# Antibody Fv Recognition of a DUF5659 Domain-Containing Protein: A Case Study

The target is a DUF5659 domain-containing protein, and its sequence is: MRKTKTTKQDDRYFRISSFYAAAFLFAKGLELVNVDKITDPKRAQFVFRDTPERELFLENYNFGKEDAPEAMVDARKFVTAIKMLKDKLYQDKF
The starting design is an antibody Fv, numbered sequentially along each chain, VH and VL: VH: EVKLVESGGDLVKPGGSLKLSCAASGFTDKKYWSSWVRQTPDKRLEWVATISRSEGRTYYPDSVKGRFTISRDNAKNTLYLQIDSLKSEDTAIYFCARHDLTMVMAYWGQGTSVTVSS VL: DIVMTQSPATLSVTPGDRVSLSCRASQTVKNKLHWYQQKSHESPRLLIKFASTLASGIPSRFSGSGSGSDFTLSINSVEPEDVGVYYCQNAYIWPLTFGGGTKLEIK

Modelled complex:
Amino acid sequence: MRKTKTTKQDDRYFRISSFYAAAFLFAKGLELVNVDKITDPKRAQFVFRDTPERELFLENYNFGKEDAPEAMVDARKFVTAIKMLKDKLYQDKF
Amino acid sequence: EVKLVESGGDLVKPGGSLKLSCAASGFTDKKYWSSWVRQTPDKRLEWVATISRSEGRTYYPDSVKGRFTISRDNAKNTLYLQIDSLKSEDTAIYFCARHDLTMVMAYWGQGTSVTVSS
Amino acid sequence: DIVMTQSPATLSVTPGDRVSLSCRASQTVKNKLHWYQQKSHESPRLLIKFASTLASGIPSRFSGSGSGSDFTLSINSVEPEDVGVYYCQNAYIWPLTFGGGTKLEIK
Repeated sequence: MRKTKTTKQDDRYFRISSFYAAAFLFAKGLELVNVDKITDPKRAQFVFRDTPERELFLENYNFGKEDAPEAMVDARKFVTAIKMLKDKLYQDKF
Repeated sequence: EVKLVESGGDLVKPGGSLKLSCAASGFTDKKYWSSWVRQTPDKRLEWVATISRSEGRTYYPDSVKGRFTISRDNAKNTLYLQIDSLKSEDTAIYFCARHDLTMVMAYWGQGTSVTVSS
Repeated sequence: DIVMTQSPATLSVTPGDRVSLSCRASQTVKNKLHWYQQKSHESPRLLIKFASTLASGIPSRFSGSGSGSDFTLSINSVEPEDVGVYYCQNAYIWPLTFGGGTKLEIK
């Protein structure tokens, strides 16, 4: 789907610029759709297909108790997510 | 005792508007994930709006996007659904639902009836 | 959008029967599948969450199984009070979608 330059929010997608939070969401199994470096060239945005549980995951990632199940990920999956997101950030430098 | 009570359903003509309300009582939190779900005359259920707890983010299916607006007033513990540009397809019983801590619609009101007829 | 297909549309049974209701998703919903029961003139009631977890206050004769795209709701000994319509719901991605329902009735 082509994104138009409007203020209208597309509620099927969730945008986040925090690299490590994006890696967390990727490791939790959210689908990364795009890394948008065009809308704000100084701040890439990771675009995910949004899910009902996304807000719950992020709340627990940022503010959850130690051992909250919603914030747990396999350590190897998290490292893989970090490497993959770094590759996508530098894949197309314009 | 937790309770959700919808109101504001009516008979309206195509192109009209209504504002539905859902009063909540017995809940300890005033910010909550909430949804509206409608049941059409053929008994099918259709989700039509959700408002998130923390971000206030709203979600709609394509069938109502741009015509329906979900909102809440935390001070009054009340959820709203503004329904504009009504079509005959919008005829339904409208339920409000509140999500539990695992994001499942665990609490439902009894519904308010909307009929769109020329 | 994920289409939820339920079968059969109507199920007529005798009290004491074991029954199974089918729900199939057009693409994976993982385990993010919920079941609701709606009795005549009532609102829907949460029955099973996350495919297999009984909601609070639901009798143990109800159980759910499946994952991915194929799900089953089972009642191991139907009681007259179980008459109603049963709906499955995709809660994996937006938009949230419901199946068309299975009507359970007593012969």
All structures and binding outcomes in this document are computed predictions, not laboratory measurements.

1. The first design carries two neighboring replacements in CDR-H2, VH T58→S and VH Y59→D. It ranks far worse than the parent, which here is the starting design and stays so. In the parent, VH Y59 packs on target D11 and hydrogen-bonds to target D50 and R54, while VH T58 only grazes D11. The variant has no reliably modelled complex, so its new contacts cannot be read. A plausible reason is charge: D59 would put an acid beside the acidic D11 and D50. The two replacements are not separated.

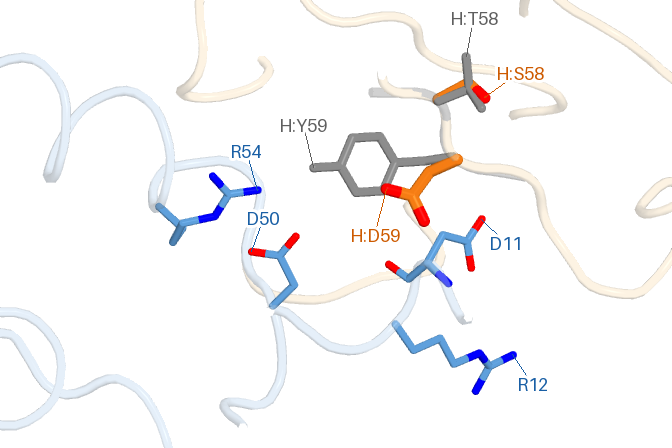
VH Y59→D and T58→S beside target D11, R12, D50 and R54, with the old side chains gray, the new ones orange and the target blue. These views use one predicted model apiece and draw its polar contacts as dashes; a bond that most other predictions lack is treated as absent in the text.

2. Next come VH R57→E in CDR-H2 and VH M103→W in CDR-H3. The calculation strongly disfavors the pair, and the parent is kept. VH R57 forms a salt bridge with target D50 and hydrogen-bonds to the backbone of target Y13, although it also lies near the like-charged target R54. VH M103 packs on target P52 and L56. The variant's placement is too uncertain to compare. Reversing the charge opposite D50 probably hurts, but the share owed to W103 is unknown.

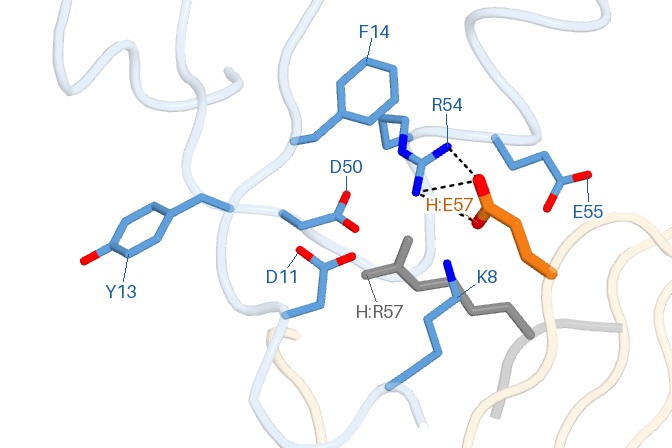
VH R57→E, with target K8, D11, Y13, F14, D50, R54 and E55.

3. This design has a single replacement in CDR-H3, VH M103→R. Predicted affinity decreases by a large margin, so the parent does not change. The methionine rests on target P52 and L56, both nonpolar. No dependable position is predicted for the arginine. A charged side chain is likely a poor substitute for a nonpolar one on this patch.

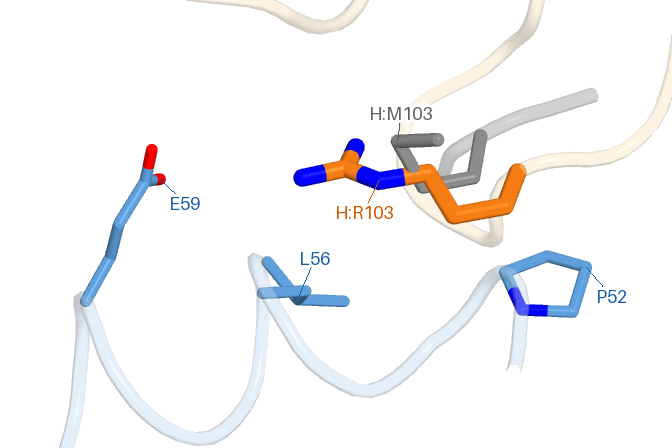
VH M103→R, with target P52, L56 and E59.

4. Here VH R53→Y in CDR-H2 is joined by VL F50→R in CDR-L2. The design comes out behind in the prediction, and neither replacement is carried forward. VH R53 had a salt bridge with target E59; Y53 makes only slight contact with target E55. VL F50 had lightly touched target E53, and R50 holds no steady contact. Elsewhere, VH Y59 loses its hydrogen bond to D50, and packing on target L56 passes from VH M103 to VH L101. Tyrosine has no charge to offer E59, which may be part of the cost.

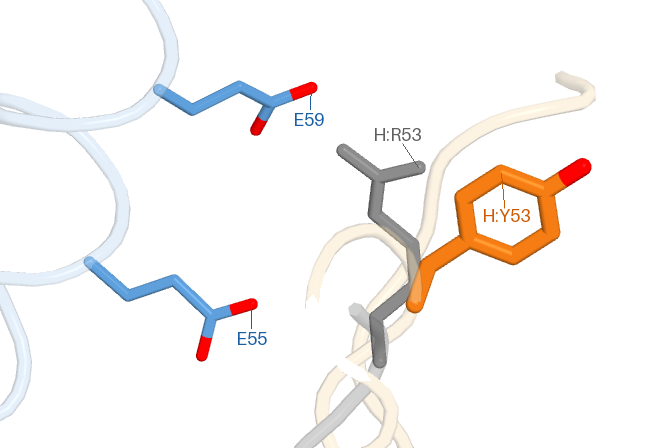
VH R53→Y, with target E55 and E59.

5. VH R53→P in CDR-H2 is paired with VL Y92→F in CDR-L3. This design ranks worse, leaving the parent in place. P53 has no lasting contact in place of the arginine's salt bridge with target E59. Nearby, VH S54 loses its backbone hydrogen bond to target E55 and its hydrogen bond to E59, and VH E55 loses its salt bridge with target R54. VL F92 still lies lightly against target T51 and P52, much as Y92 did. The loss of a charged partner for E59 is a likely contributor, though the two replacements were not tested apart.

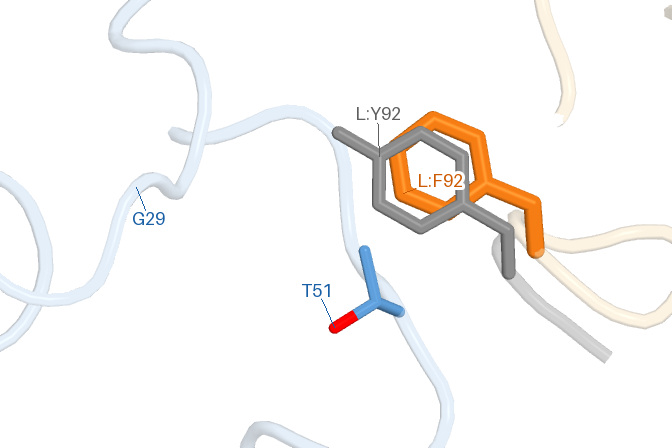
VL Y92→F, with target G29 and T51.

6. In this design VH T58→K, in CDR-H2, accompanies VL Y92→T, in CDR-L3. It is disfavored by the calculation, and heavily; the parent stands. Both original residues make only light contacts, VH T58 with target D11 and VL Y92 with target G29, T51 and P52. The variant lacks a trustworthy modelled complex. A lysine near acidic D11 might have been expected to help, so the contacts do not explain the result.

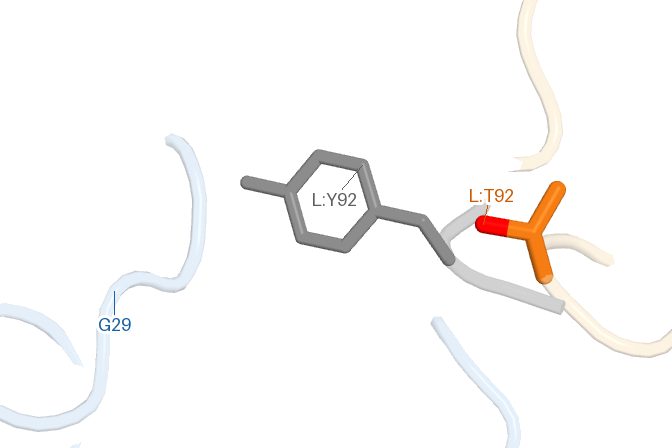
VL Y92→T, with target G29.

7. Two more CDR-H2 positions change together: VH E55→G and VH R57→K. Predicted affinity decreases, and the parent is retained. VH E55 had paired with target R54 while also packing on the like-charged target E55; G55 holds nothing steadily. K57 packs on target E55 instead of bridging to D50. Hydrogen bonds from VH S52 and S54 to target E55 also disappear, despite a new one from VH K65 to the backbone of target Q9 and new packing of VL Y92 on T51. Losing two ionic pairs probably outweighs these gains, but the design cannot say which replacement matters more.

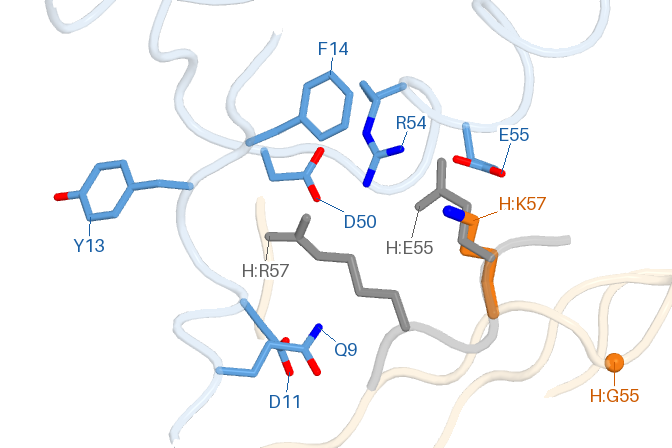
VH R57→K and E55→G, with target Q9, D11, Y13, F14, D50, R54 and E55.

8. VH L101→S is a lone replacement in CDR-H3. The design ranks level with the parent, which is kept. Leucine and serine alike make only marginal contact with target L56. With so little contact to lose, a near-neutral result is reasonable.

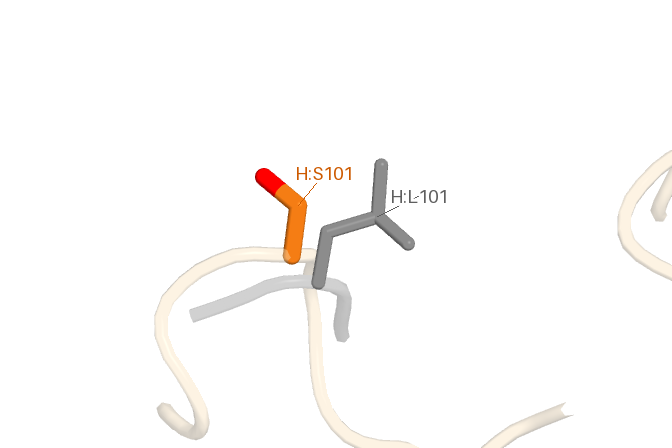
VH L101→S, with no target residue close enough to be drawn.

9. In CDR-L3, VL W94→Y exchanges one aromatic residue for a smaller one. The design ranks worse, so W94 remains in the parent. Tryptophan packs on target D50, T51 and P52 and makes a backbone hydrogen bond to target R49. Tyrosine keeps the packing on T51 and P52 but loses the other two contacts. The smaller ring may simply cover less of this loop.

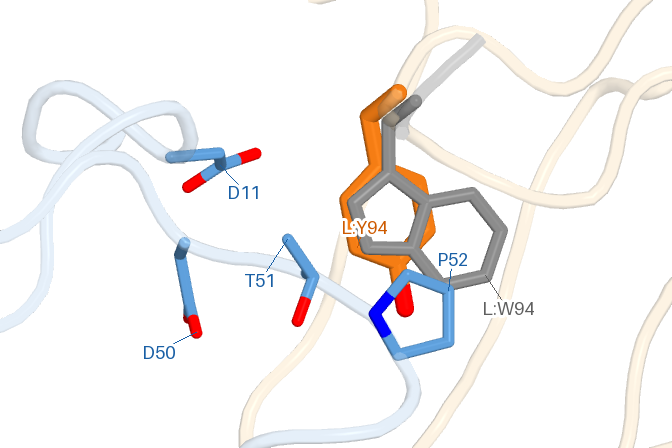
VL W94→Y, with target D11, D50, T51 and P52.

10. VH R53→K, in CDR-H2, keeps a positive charge on a different side chain. Even so, the calculation places it far behind, and the parent is unchanged. R53 forms a salt bridge with target E59; lysine could in principle do the same, but its complex is not modelled with confidence. Charge alone therefore does not account for the preference for arginine, and the contacts offer no clear reason.

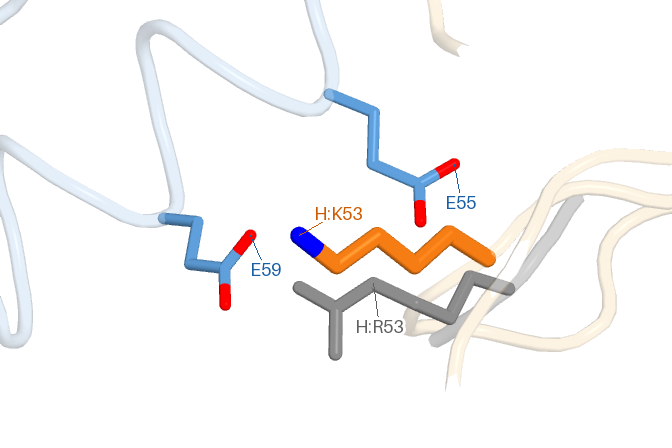
VH R53→K, with target E55 and E59.

11. VH L101→I replaces one nonpolar CDR-H3 residue with another of equal size. It comes out far behind in the prediction, and L101 stays. The leucine only skims target L56, and no confident placement exists for the isoleucine. Since serine at this position was nearly neutral, neither lost contact nor lost nonpolar character explains the drop.

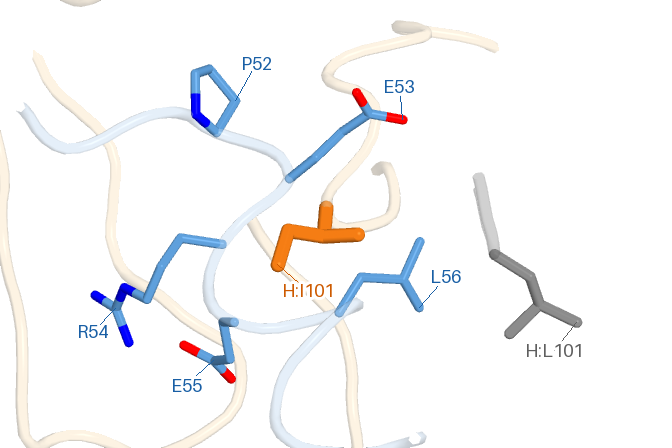
VH L101→I, with target P52, E53, R54, E55 and L56.

12. In CDR-H1, VH W33→N replaces a large aromatic residue with a smaller polar one. The design ranks better than the parent and becomes the new parent, carrying N33 forward. W33 had packed on target E55, whereas N33 has no steady contact with the target. The predicted gain thus comes without a new bond at this position. One possible reading is that a bulky aromatic ring was poorly matched to a charged glutamate.

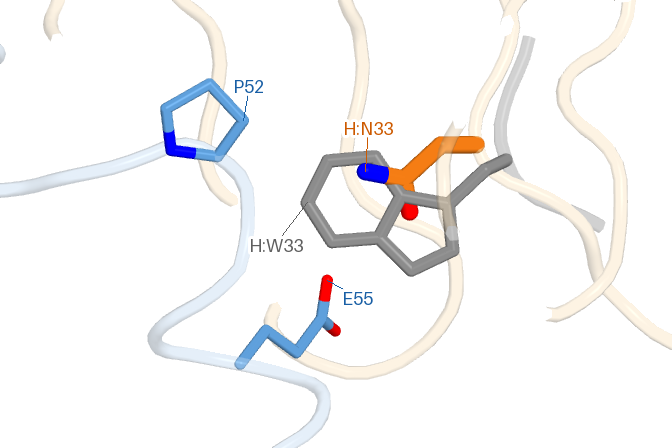
VH W33→N, with target P52 and E55.

13. On the N33 parent, VH R57→Y changes a charged CDR-H2 residue to an aromatic one. Predicted affinity decreases, and R57 is kept. In this parent, R57 bridges to target D50, hydrogen-bonds to Q9 and to the backbone of Y13, and packs on Q9. Y57 packs on target F14 and R54 instead. VH S54 loses its hydrogen bond to E59, and VH E55 loses its salt bridge with R54 and its backbone hydrogen bond to target E55. Aromatic packing apparently does not repay the lost charge pairing.

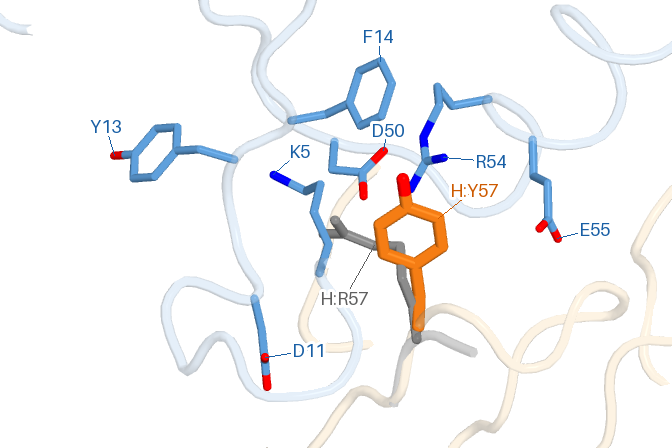
VH R57→Y, with target K5, D11, Y13, F14, D50, R54 and E55.

14. VH T102→I makes a CDR-H3 residue nonpolar. The calculation finds almost no difference, and the N33 parent continues. Both threonine and isoleucine just reach target L56. A side chain so lightly engaged has little apparent influence.

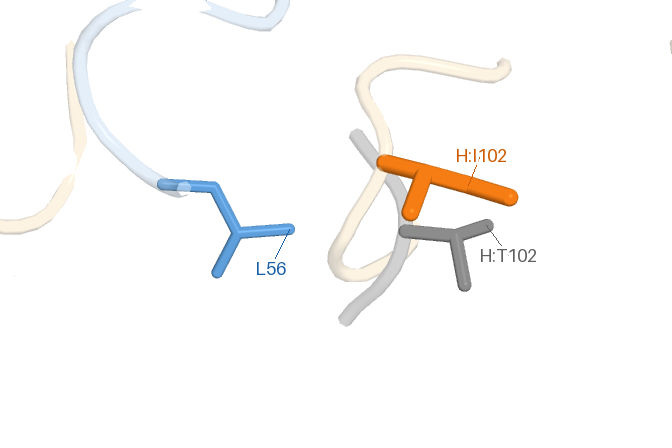
VH T102→I, with target L56.

15. VH S54→R in CDR-H2 is combined with VL I93→T in CDR-L3. The design is favored by the calculation, and both replacements join N33 in the new parent. S54 had hydrogen-bonded to target E55 and E59. R54 keeps the backbone hydrogen bond to E55, adds a salt bridge with E59, and packs on E55, E59 and F63. VH R53 gains a backbone hydrogen bond to E55, and VL L96 now packs on P52. VL T93 gives up the packing of I93 on target R49, and VL D1 loses its salt bridge with R12. Positive charge facing two glutamates is a likely source of the gain, though VL T93 may also contribute.

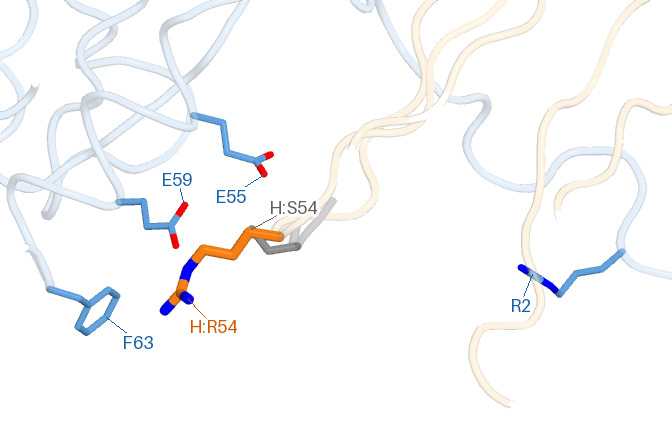
VH S54→R, with target R2, E55, E59 and F63.

16. This design returns VH R54→S in CDR-H2 and adds VL K32→F in CDR-L1. It ranks worse, so R54 and K32 both stay. S54 still hydrogen-bonds to target E59 and packs on E55, but the salt bridge and the packing on F63 are gone. VL F32 packs on target E53 and F57, replacing the lysine's salt bridge with E53. VH M103 gains contacts with E53. Each replacement removes a positive charge facing a glutamate, which may explain the decrease, but their effects remain entangled.

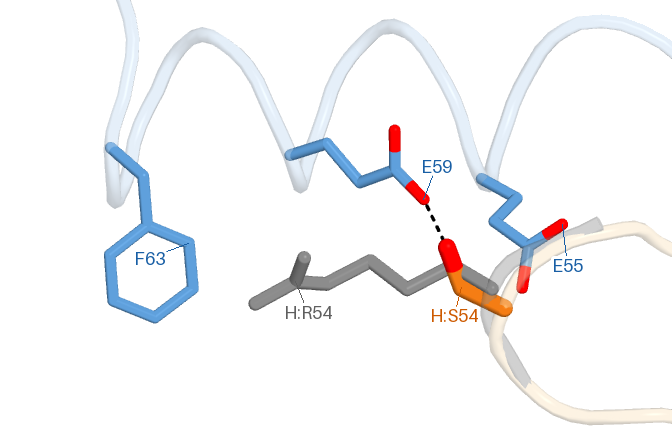
VH R54→S, with target E55, E59 and F63.

17. VH R57→K in CDR-H2 is tried with VL Y92→L in CDR-L3. The design is predicted to bind about as well as the parent, which is kept. K57 preserves the salt bridge with target D50 and the hydrogen bond to the backbone of Y13, and also packs on D11. VL L92, like Y92, only brushes T51 and P52. Retained positive charge fits the neutral result.

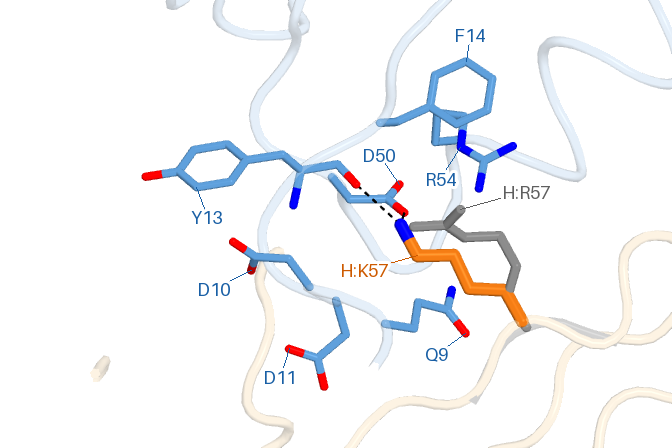
VH R57→K, with target Q9, D10, D11, Y13, F14, D50 and R54.

The best design overall is the one from trial 15, with VH W33→N, VH S54→R and VL I93→T; it is predicted to bind far better than the starting design: VH: EVKLVESGGDLVKPGGSLKLSCAASGFTDKKYNSSWVRQTPDKRLEWVATISRREGRTYYPDSVKGRFTISRDNAKNTLYLQIDSLKSEDTAIYFCARHDLTMVMAYWGQGTSVTVSS VL: DIVMTQSPATLSVTPGDRVSLSCRASQTVKNKLHWYQQKSHESPRLLIKFASTLASGIPSRFSGSGSGSDFTLSINSVEPEDVGVYYCQNAYTWPLTFGGGTKLEIK

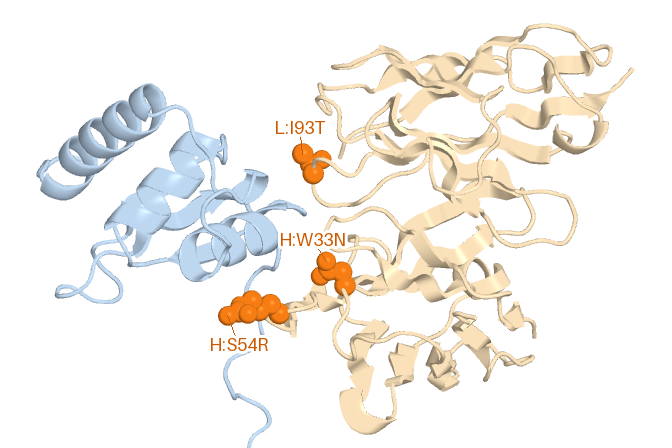
The whole final complex, with the target pale blue, the binder pale orange and the side chains that differ from the start shown as orange spheres.

What this target wants from a binder is, above all, a CDR-H2 matched to its charges. The predictions favor arginine at VH 53, facing E59; tyrosine, proline and lysine all fall behind there, though only lysine was tested alone. Arginine at VH 54 is also favored near E55 and E59, with some doubt because both tests there included a VL change. VH 57 needs a positive charge for D50: tyrosine alone is worse, glutamate fails in a pair, and lysine can be tolerated. VH E55 appears useful opposite target R54, and VH Y59 beside D11 and D50, but neither was isolated.

Around P52, the predictions favor nonpolar M103 in VH and the broad aromatic W94 in VL. VL K32 offers a positive charge to E53, though its value was not tested separately. At VH 33, small and polar is preferred to a large aromatic.

The predictions advise against adding acids near D11 and D50, placing arginine at VH 103, or assuming that similar residues are interchangeable. Lysine at VH 53 and isoleucine at VH 101 both fare badly for reasons the contacts leave open.